# Mutating a minibinder against HybE

The target is HybE, a [NiFe]-hydrogenase assembly chaperone from Acidihalobacter.

Target sequence, possibly a single domain: MPALAAAVARLEETFRRIERERMCDMPLLNPALRVEAIDFRAQDDGWLGALITPWFINLVILPRDAAAWDALAPTATVRESLPMGECEFLVGRDEELGTYKSCALFSPALEFEDQEAARATARAALDTVRAAPTSAPAARESAGLSRRAFLRGEFRRTPP

Starting minibinder: SYLELYKASVIWMGKFMDRPEYKKAYEETKDPALRDLYKRAKKAQKKIEEGEPVDEEELKALLSDLINKFENFGIGNSDYLSALQQ

In silico complex, binder last:
């Protein structure tokens, strides 16, 4: 979709600019990684994917209507209903990108030896959040990646 | 172990937050979570500079919060910082 591709391109360019202008001297920056958007798809009123940068890997939701989230306050938390269940996201805003939502998976992202390892992790996280939970334990056993470990909030840092 | 890298990063972030444009943004925020995060960062910076023992996982959690909220506060957006200075 042209609108999705344009939004993803703006996301990547925004974070490449942030890297160039500010983050290049930060000690936590992982030089093996580069800014890359991963597997953005339609999800409710937005586009859900992952963003890799040298200093984090996050889930990101971009609005399909660029103005729809302008009333949200930056740094507010919102609950998003993903197929796996409800997840807490942080409202982000940048003047060029606009309003978006993010959920930290790795912040910082120091443990990745190369971009392909970061991509594999980002895709696995997306597979997990896109997989609906089941009531049948046998169906969960066939999933490959442990949904129980992920559902216990290994990527959430919020209080109860 | 990433402990020494986390220490260096907390010092870098603490010094970065002392730059006038970013310090002004933190002083003008009405968001108590951002003010608390600033205080946590300065306290940790002081402990590190004074040689007090610090916990690696606590520093990682602090740095995660700094990274995530610092981006929202406009640290990477020069146009936002310019508009804030009007």
């Amino acid at each position: 979709m042209p609108a999705l591709a344009a939004a993803v391109a703006r996301l990547e360019e925004t974070f490449r600019r942030i890297e160039r202008e500010r983050m290049c001297d930060m000690p936590l920056l992982n030089p093996a990684l580069r800014v890359e958007a991963i597997d953005f798809r339609a999800q409710d009123d937005g586009w859900l994917g992952a963003l890799i940068t040298p200093w984090f890997i996050n889930l990101v939701i971009l609005p399909r209507d660029a103005a729809a989230w302008d009333a949200l306050a930056p740094t507010a938390t919102v609950r998003e209903s993903l197929p796996m269940g409800e997840c807490e996201f942080l409202v982000g805003r940048d003047e060029e990108l606009g309003t978006y939502k993010s959920c930290a998976l790795f912040s910082p992202a120091l443990e990745f030896e190369d971009q392909e390892a970061a991509r594999a992790t980002a895709r696995a996280a997306l597979d997990t959040v896109r997989a609906a939970p089941t009531s049948a334990p046998a169906a969960r056993e066939s999933a490959g990646l442990s949904r129980r470990a992920f559902l216990r909030g290994e990527f959430r840092r919020t209080p109860p | 172990s990433y402990l020494e890298l986390y220490k260096a990063s907390v010092i870098w972030m603490g010094k970065f937050m002392d730059r006038p444009e970013y310090k002004k943004a933190y002083e003008e925020t009405k968001d108590p979570a951002l003010r608390d995060l600033y205080k946590r960062a300065k306290k940790a910076q002081k402990k590190i500079e004074e040689g007090e023992p610090v916990d690696e996982e606590e520093l990682k959690a602090l740095l995660s919060d700094l990274i995530n909220k610092f981006e929202n506060f406009g640290i990477g957006n020069s146009d936002y910082l310019s508009a804030l200075q009007q």

Every structure and binding outcome here is a computed prediction, with no measurement behind it.

## 1. What do S9T and Q45K do?

Prediction: The modelled interface improves, making this the parent sequence. In the binder's first helix, Thr9 keeps serine's contact with target Leu28 and adds Met26, plausibly through its extra methyl group. Position 45 has no steady contact before or after, though the mutations are not tested separately.

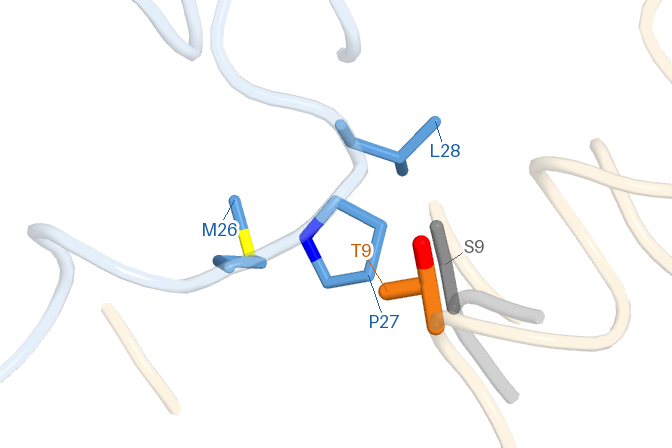
S9T beside target Met26, Pro27 and Leu28, with the old side chain gray, the new one orange and target residues blue. Only one of the repeated predictions is pictured each time, with dashes for its possible hydrogen bonds; the discussion ignores those that don't recur across predictions.

## 2. How does I67E fare?

Prediction: This is expected to be a much weaker binder and is discarded. From the binder's fourth helix, Ile67 packs against target Phe56, Ser107 and Pro108. Glutamate retains only Ser107, and the binder shifts. A charge probably suits this largely nonpolar patch poorly.

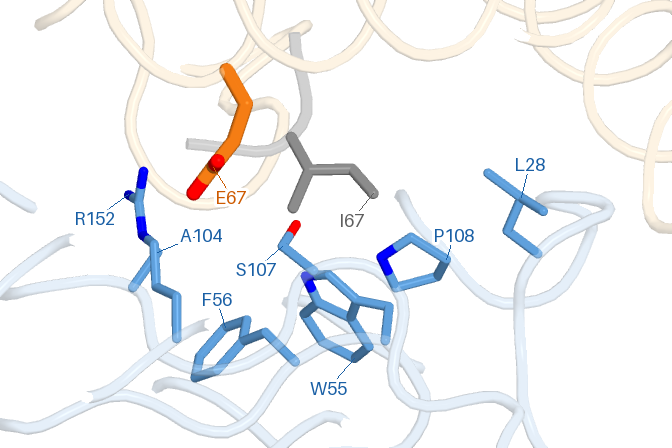
I67E with target Phe56, Ser107 and Pro108.

## 3. What about Y2R, N72P, F73Y and Y80F?

Prediction: Predicted affinity falls, so the parent sequence stays. Binder Pro72 loses asparagine's hydrogen bond to target Trp55, while Tyr73 gives up packing on target Leu90, Val91, Gly92 and Tyr100 for contacts including Pro74 and Arg93. Binder positions 2 and 80 keep their partners. No single mutation can be blamed.

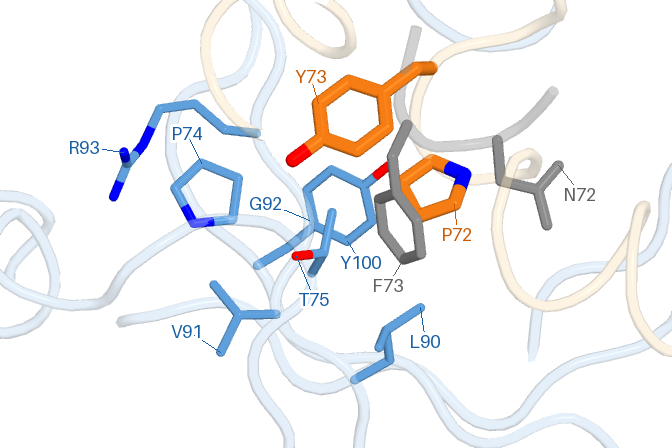
N72P and F73Y near target Pro74, Leu90, Arg93 and Tyr100.

## 4. What happens with T9W?

Prediction: The modelled interface deteriorates sharply, and the mutation is dropped. Binder Thr9 sits against target Met26 and Leu28, but tryptophan yields no reliable binding arrangement. Its large ring system may simply not fit.

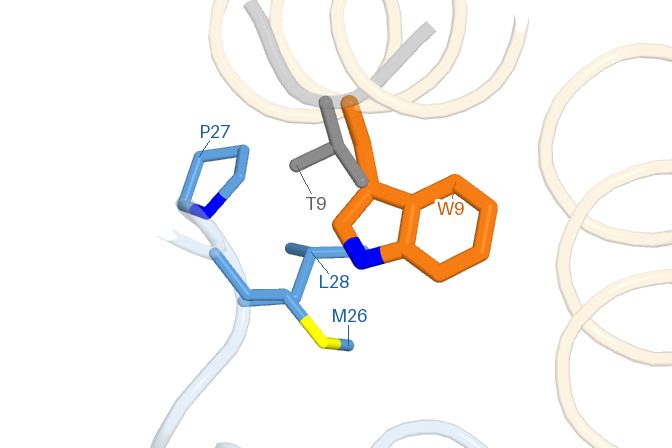
T9W beside target Met26, Pro27 and Leu28.

## 5. Does K69L matter?

Prediction: It is predicted to be harmful and is not kept. Both side chains only graze target Thr75 and Leu90. Nearby, binder Glu71 loses target Met23 and binder Phe73 loses target Gly92, but the contacts do not reveal why.

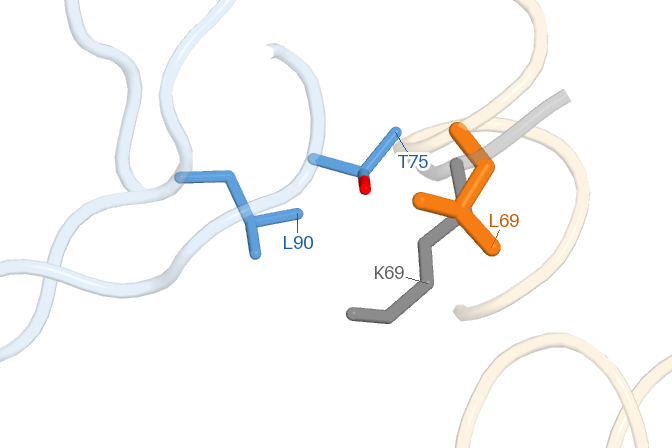
K69L near target Thr75 and Leu90.

## 6. What does E71G change?

Prediction: Predicted affinity rises, giving a new parent sequence. Binder Glu71 packs on target Met23, whereas glycine makes a backbone hydrogen bond to target Trp55. Binder Asn72 also gains packing on target Tyr100, and binder Gly76 a backbone bond to target Arg22. Removing the side chain may let this end of the fourth helix settle closer.

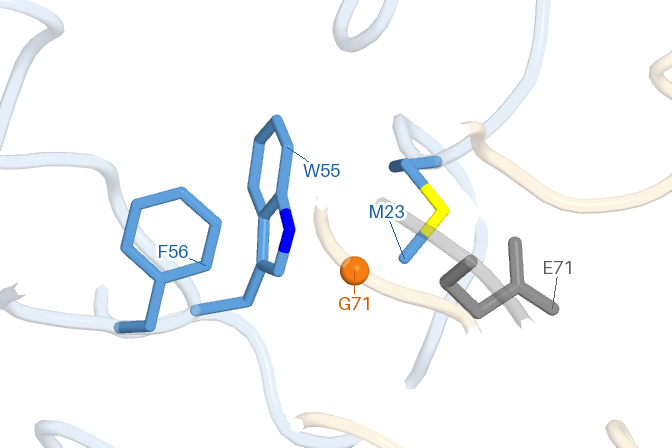
E71G with target Met23, Trp55 and Phe56.

## 7. How do L5A and Y80F fare?

Prediction: The pair is predicted to be harmless but brings no gain, so the parent sequence stands. Binder Leu5 packs on target Pro27, Leu28 and Leu110, while alanine just brushes Pro27 and Leu28. Binder Thr9 picks up Pro27, perhaps compensating. Either ring at binder position 80 rests on target Thr75.

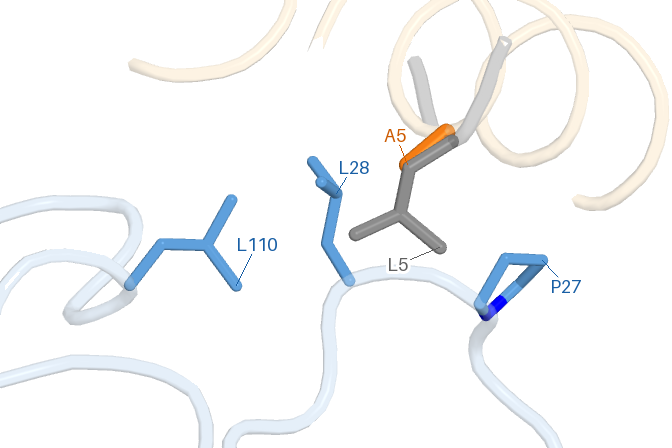
L5A near target Pro27, Leu28 and Leu110.

## 8. What follows from I67M and G76Y?

Prediction: They are expected to reduce affinity greatly, and neither is kept. Binder Met67 retains target Trp55, Ser107 and Pro108 but loses Phe56. In the binder's loop, Tyr76 forfeits glycine's backbone bond to target Arg22 and finds no steady partner. The binder shifts, and either mutation could be responsible.

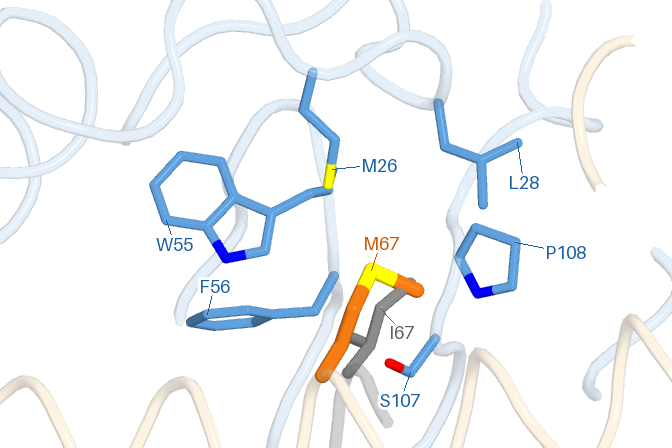
I67M with target Trp55, Phe56, Ser107 and Pro108.

## 9. What do K60F, N72Q, F73Y and D79V do?

Prediction: This is expected to be a stronger binder and becomes the parent sequence. Binder Phe60 packs on target Pro108 and Arg157, where lysine had no steady contact. The longer Gln72 keeps target Tyr100 and Ser102, adding Phe15 and a hydrogen bond to the Val91 backbone.

Binder Tyr73, now bearing a hydroxyl, bonds to the backbone of target Thr75, Val91 and Arg93. Binder Val79 removes a negative charge near target Glu95 and packs on target Pro74 and Arg93. Each could help, so the credit stays with the group.

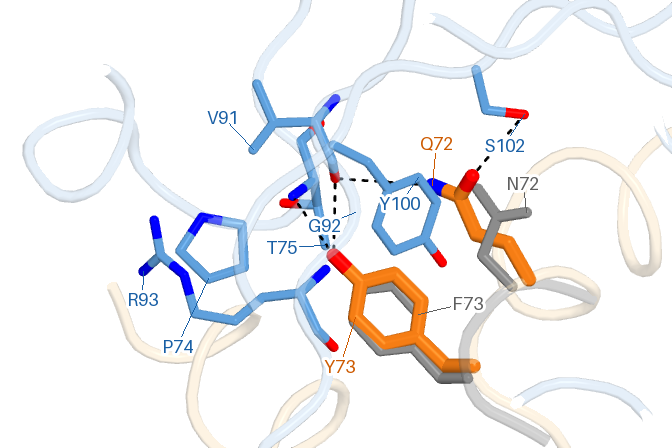
N72Q and F73Y with target Thr75, Val91, Arg93, Tyr100 and Ser102.

## 10. And N68R, Y73F, I75P and N77S?

Prediction: Predicted affinity holds roughly level, and the parent sequence stays. Binder Phe73 loses tyrosine's hydrogen bonds but gains a backbone bond to target Arg22. Binder Pro75 loses its own bond to Arg22 and its packing on target Met23, and Ser77 only skims Arg22. Binder Arg68 gains packing on target Ala104. Gains may offset losses, but the tyrosine's bonds appear dispensable in this combination.

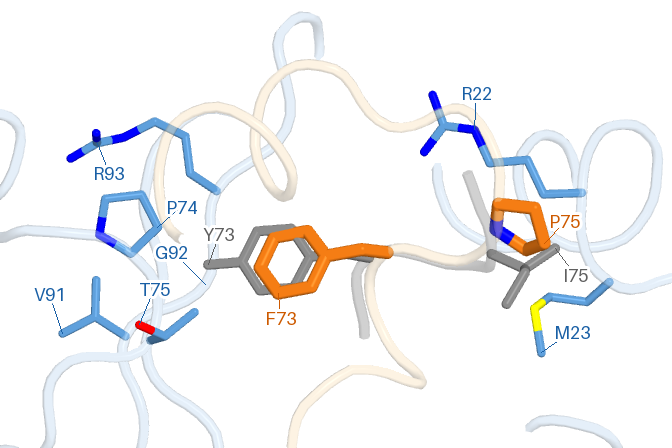
Y73F and I75P near target Arg22, Met23, Thr75 and Arg93.

## 11. What is the effect of G74V?

Prediction: Predicted affinity falls steeply, and glycine stays. Binder Gly74 lies lightly against target Ile18, Arg22 and Met23. Valine makes no steady contact, and binder Gly71 loses its bond to target Trp55. The loop may need glycine's small size or unusual backbone freedom.

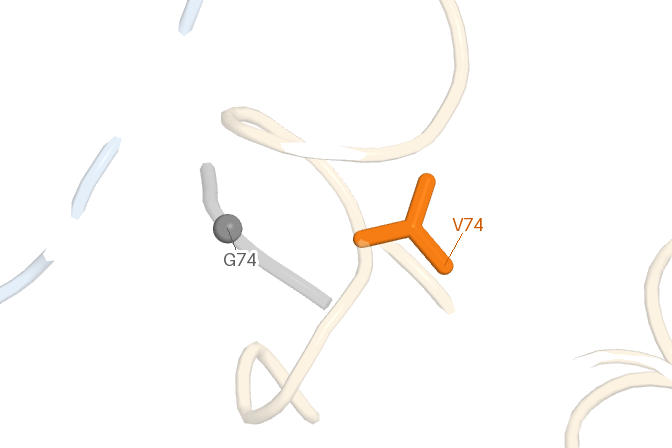
G74V, with the old binder laid onto the new pose and no target residue close enough to draw.

## 12. How does E56K fare?

Prediction: The modelled interface is about as good as before, and the mutation is not adopted. Binder Glu56 grazes target Pro159, while lysine hydrogen-bonds to the Pro160 backbone. Lost packing by binder Leu5, Tyr6 and Thr9 may cancel any benefit.

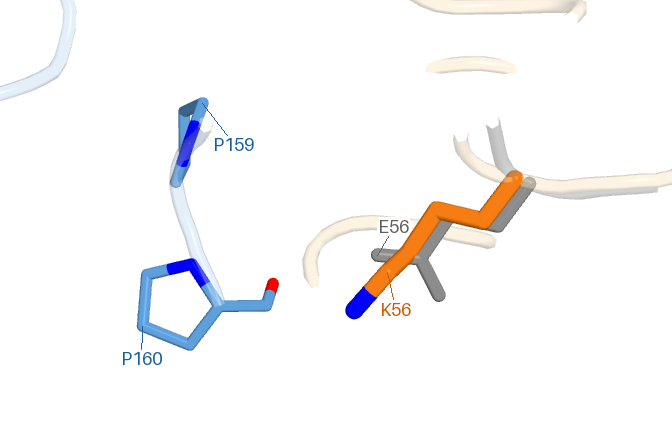
E56K beside target Pro159 and Pro160.

## 13. What do K69E and S78P bring?

Prediction: The pair is predicted to be very harmful and is discarded. Binder position 69 has no steady contact either way, and Pro78, opening the fifth helix, only brushes target Arg22 and Asp94 where serine had no partner. Yet the binder shifts, and its Tyr2 loses target Pro159 and Pro160. Contacts at the mutated sites do not explain this.

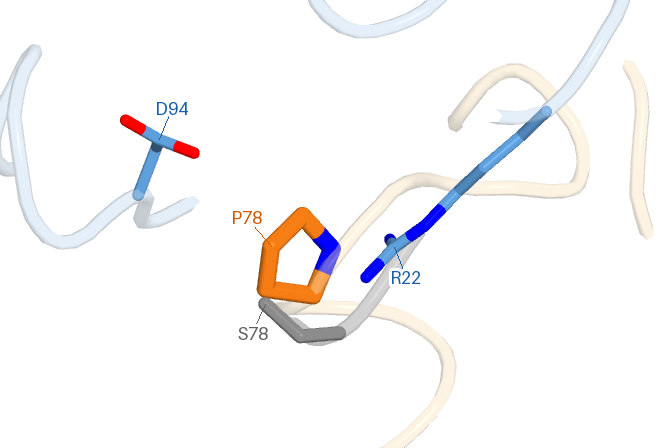
S78P near target Arg22 and Asp94, with the old binder laid onto the new pose.

## 14. What about N77S with S78P?

Prediction: Predicted affinity is essentially unchanged, so the parent sequence remains. Binder Ser77 loosens asparagine's packing on target Arg22, and Pro78 grazes target Arg22 and Glu95. Tolerance of proline here points to K69E as the likelier problem in round 13.

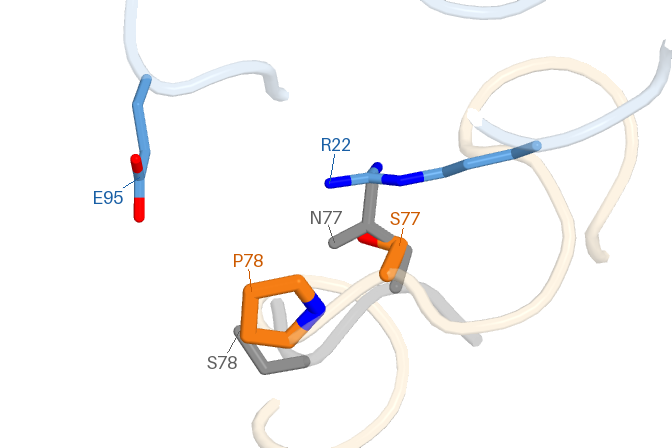
N77S and S78P near target Arg22 and Glu95.

## 15. What does N68R do alone?

Prediction: It is expected to reduce affinity and is left out. Binder Asn68 only skims target Leu90, Ala104 and Ser107. Arginine packs on Ala104 but also meets target Arg156, suggesting charge repulsion. That encounter does not appear in round 10, where the same mutation is part of a neutral set.

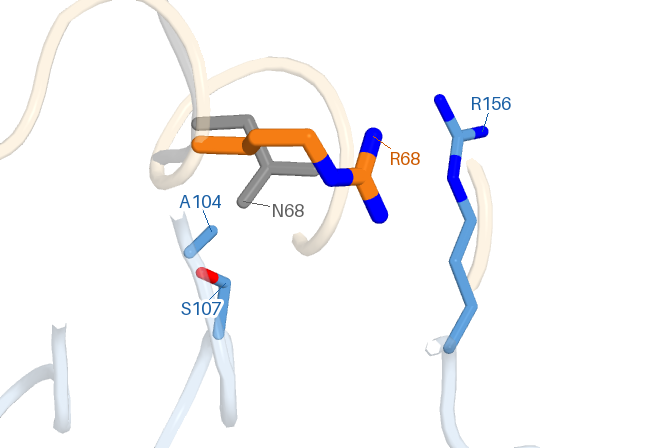
N68R with target Ala104, Ser107 and Arg156.

## 16. How do T9I, I67L, I75E and A83L fare?

Prediction: The modelled interface deteriorates severely, and the parent sequence is retained. Beforehand, binder Thr9 hydrogen-bonds to the target Leu28 backbone, Ile67 packs on target Ser107 and Pro108, Ile75 on target Arg22 and Met23, and Ala83 on target Pro74. Isoleucine lacks threonine's hydroxyl, but with no dependable model of the new complex, the cause is unresolved.

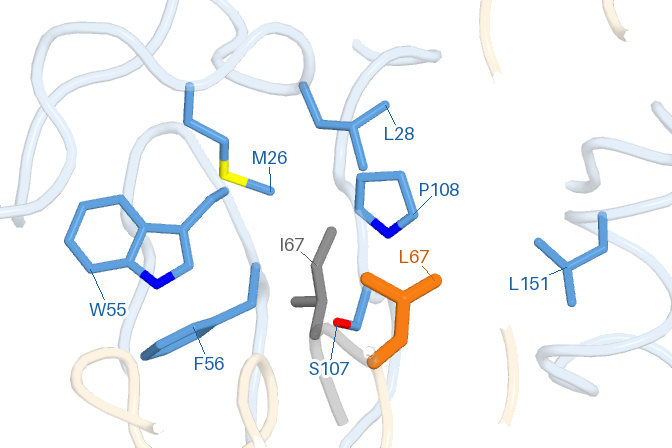
I67L near target Trp55, Phe56, Ser107 and Pro108.

## 17. What happens with Y6E, T9F, G71Y and N77E?

Prediction: The result is expected to be a far weaker binder and is set aside. Binder Glu6 loses tyrosine's packing on target Leu28 and Pro159, and Phe9 loses threonine's hydrogen bond. Binder Tyr71 trades its backbone bond to target Trp55 for packing, while Glu77 forms a salt bridge with target Arg22. The binder shifts, perhaps because rings now occupy two sites that held small residues.

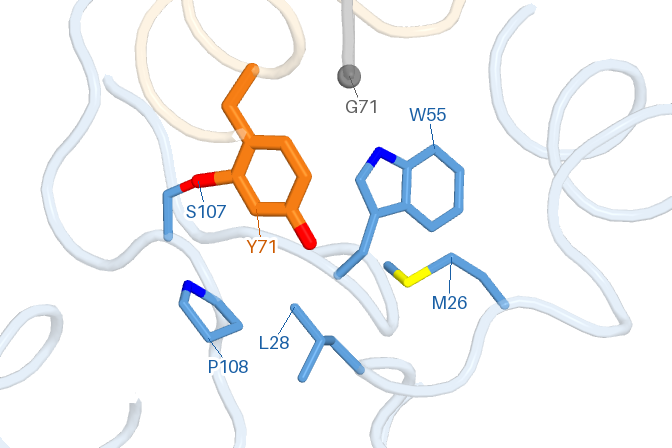
G71Y with target Met26, Trp55, Ser107 and Pro108.

## What does HybE want from a binder?

The best design comes from round 9 and carries S9T, Q45K, K60F, E71G, N72Q, F73Y and D79V. It is predicted to bind far better than the starting design, with a confidently modelled interface.

Final sequence: SYLELYKATVIWMGKFMDRPEYKKAYEETKDPALRDLYKRAKKAKKKIEEGEPVDEEELFALLSDLINKFGQYGIGNSVYLSALQQ

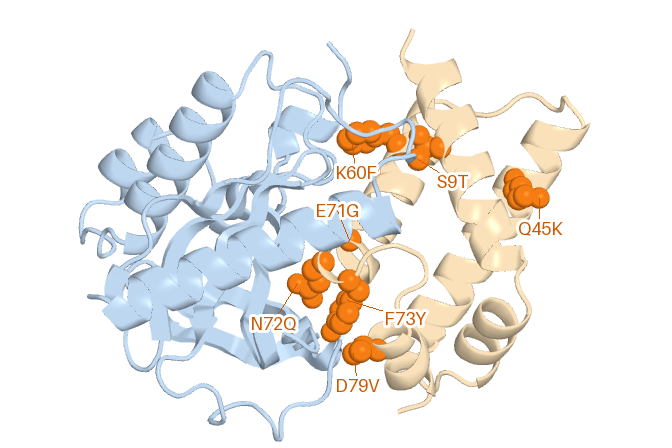
The final complex, with the target pale blue, the binder pale orange and side chains that differ from the start as orange spheres.

The predictions favor a first helix that covers the target loop from Asp25 to Leu28, with a small threonine at binder position 9 amid nonpolar Leu5, Tyr6 and Trp12. In the fourth helix, they favor nonpolar Ile67 against target Ser107 and Pro108. Glycine is preferred at binder positions 71 and 74, and the retained Gly76 bonds to target Arg22 through its backbone.

They also favor, as a group, aromatic Phe60, hydrogen-bonding Gln72, aromatic Tyr73 and uncharged Val79, which extend the binder's reach along the target's strands and loops. Lys69 is worth keeping despite having no steady contact.

The predictions argue against bulk at binder positions 9 and 74, a negative charge at 67, and arginine at 68 where it approaches target Arg156. An added hydrogen bond or salt bridge does not guarantee a predicted gain when packing is lost elsewhere.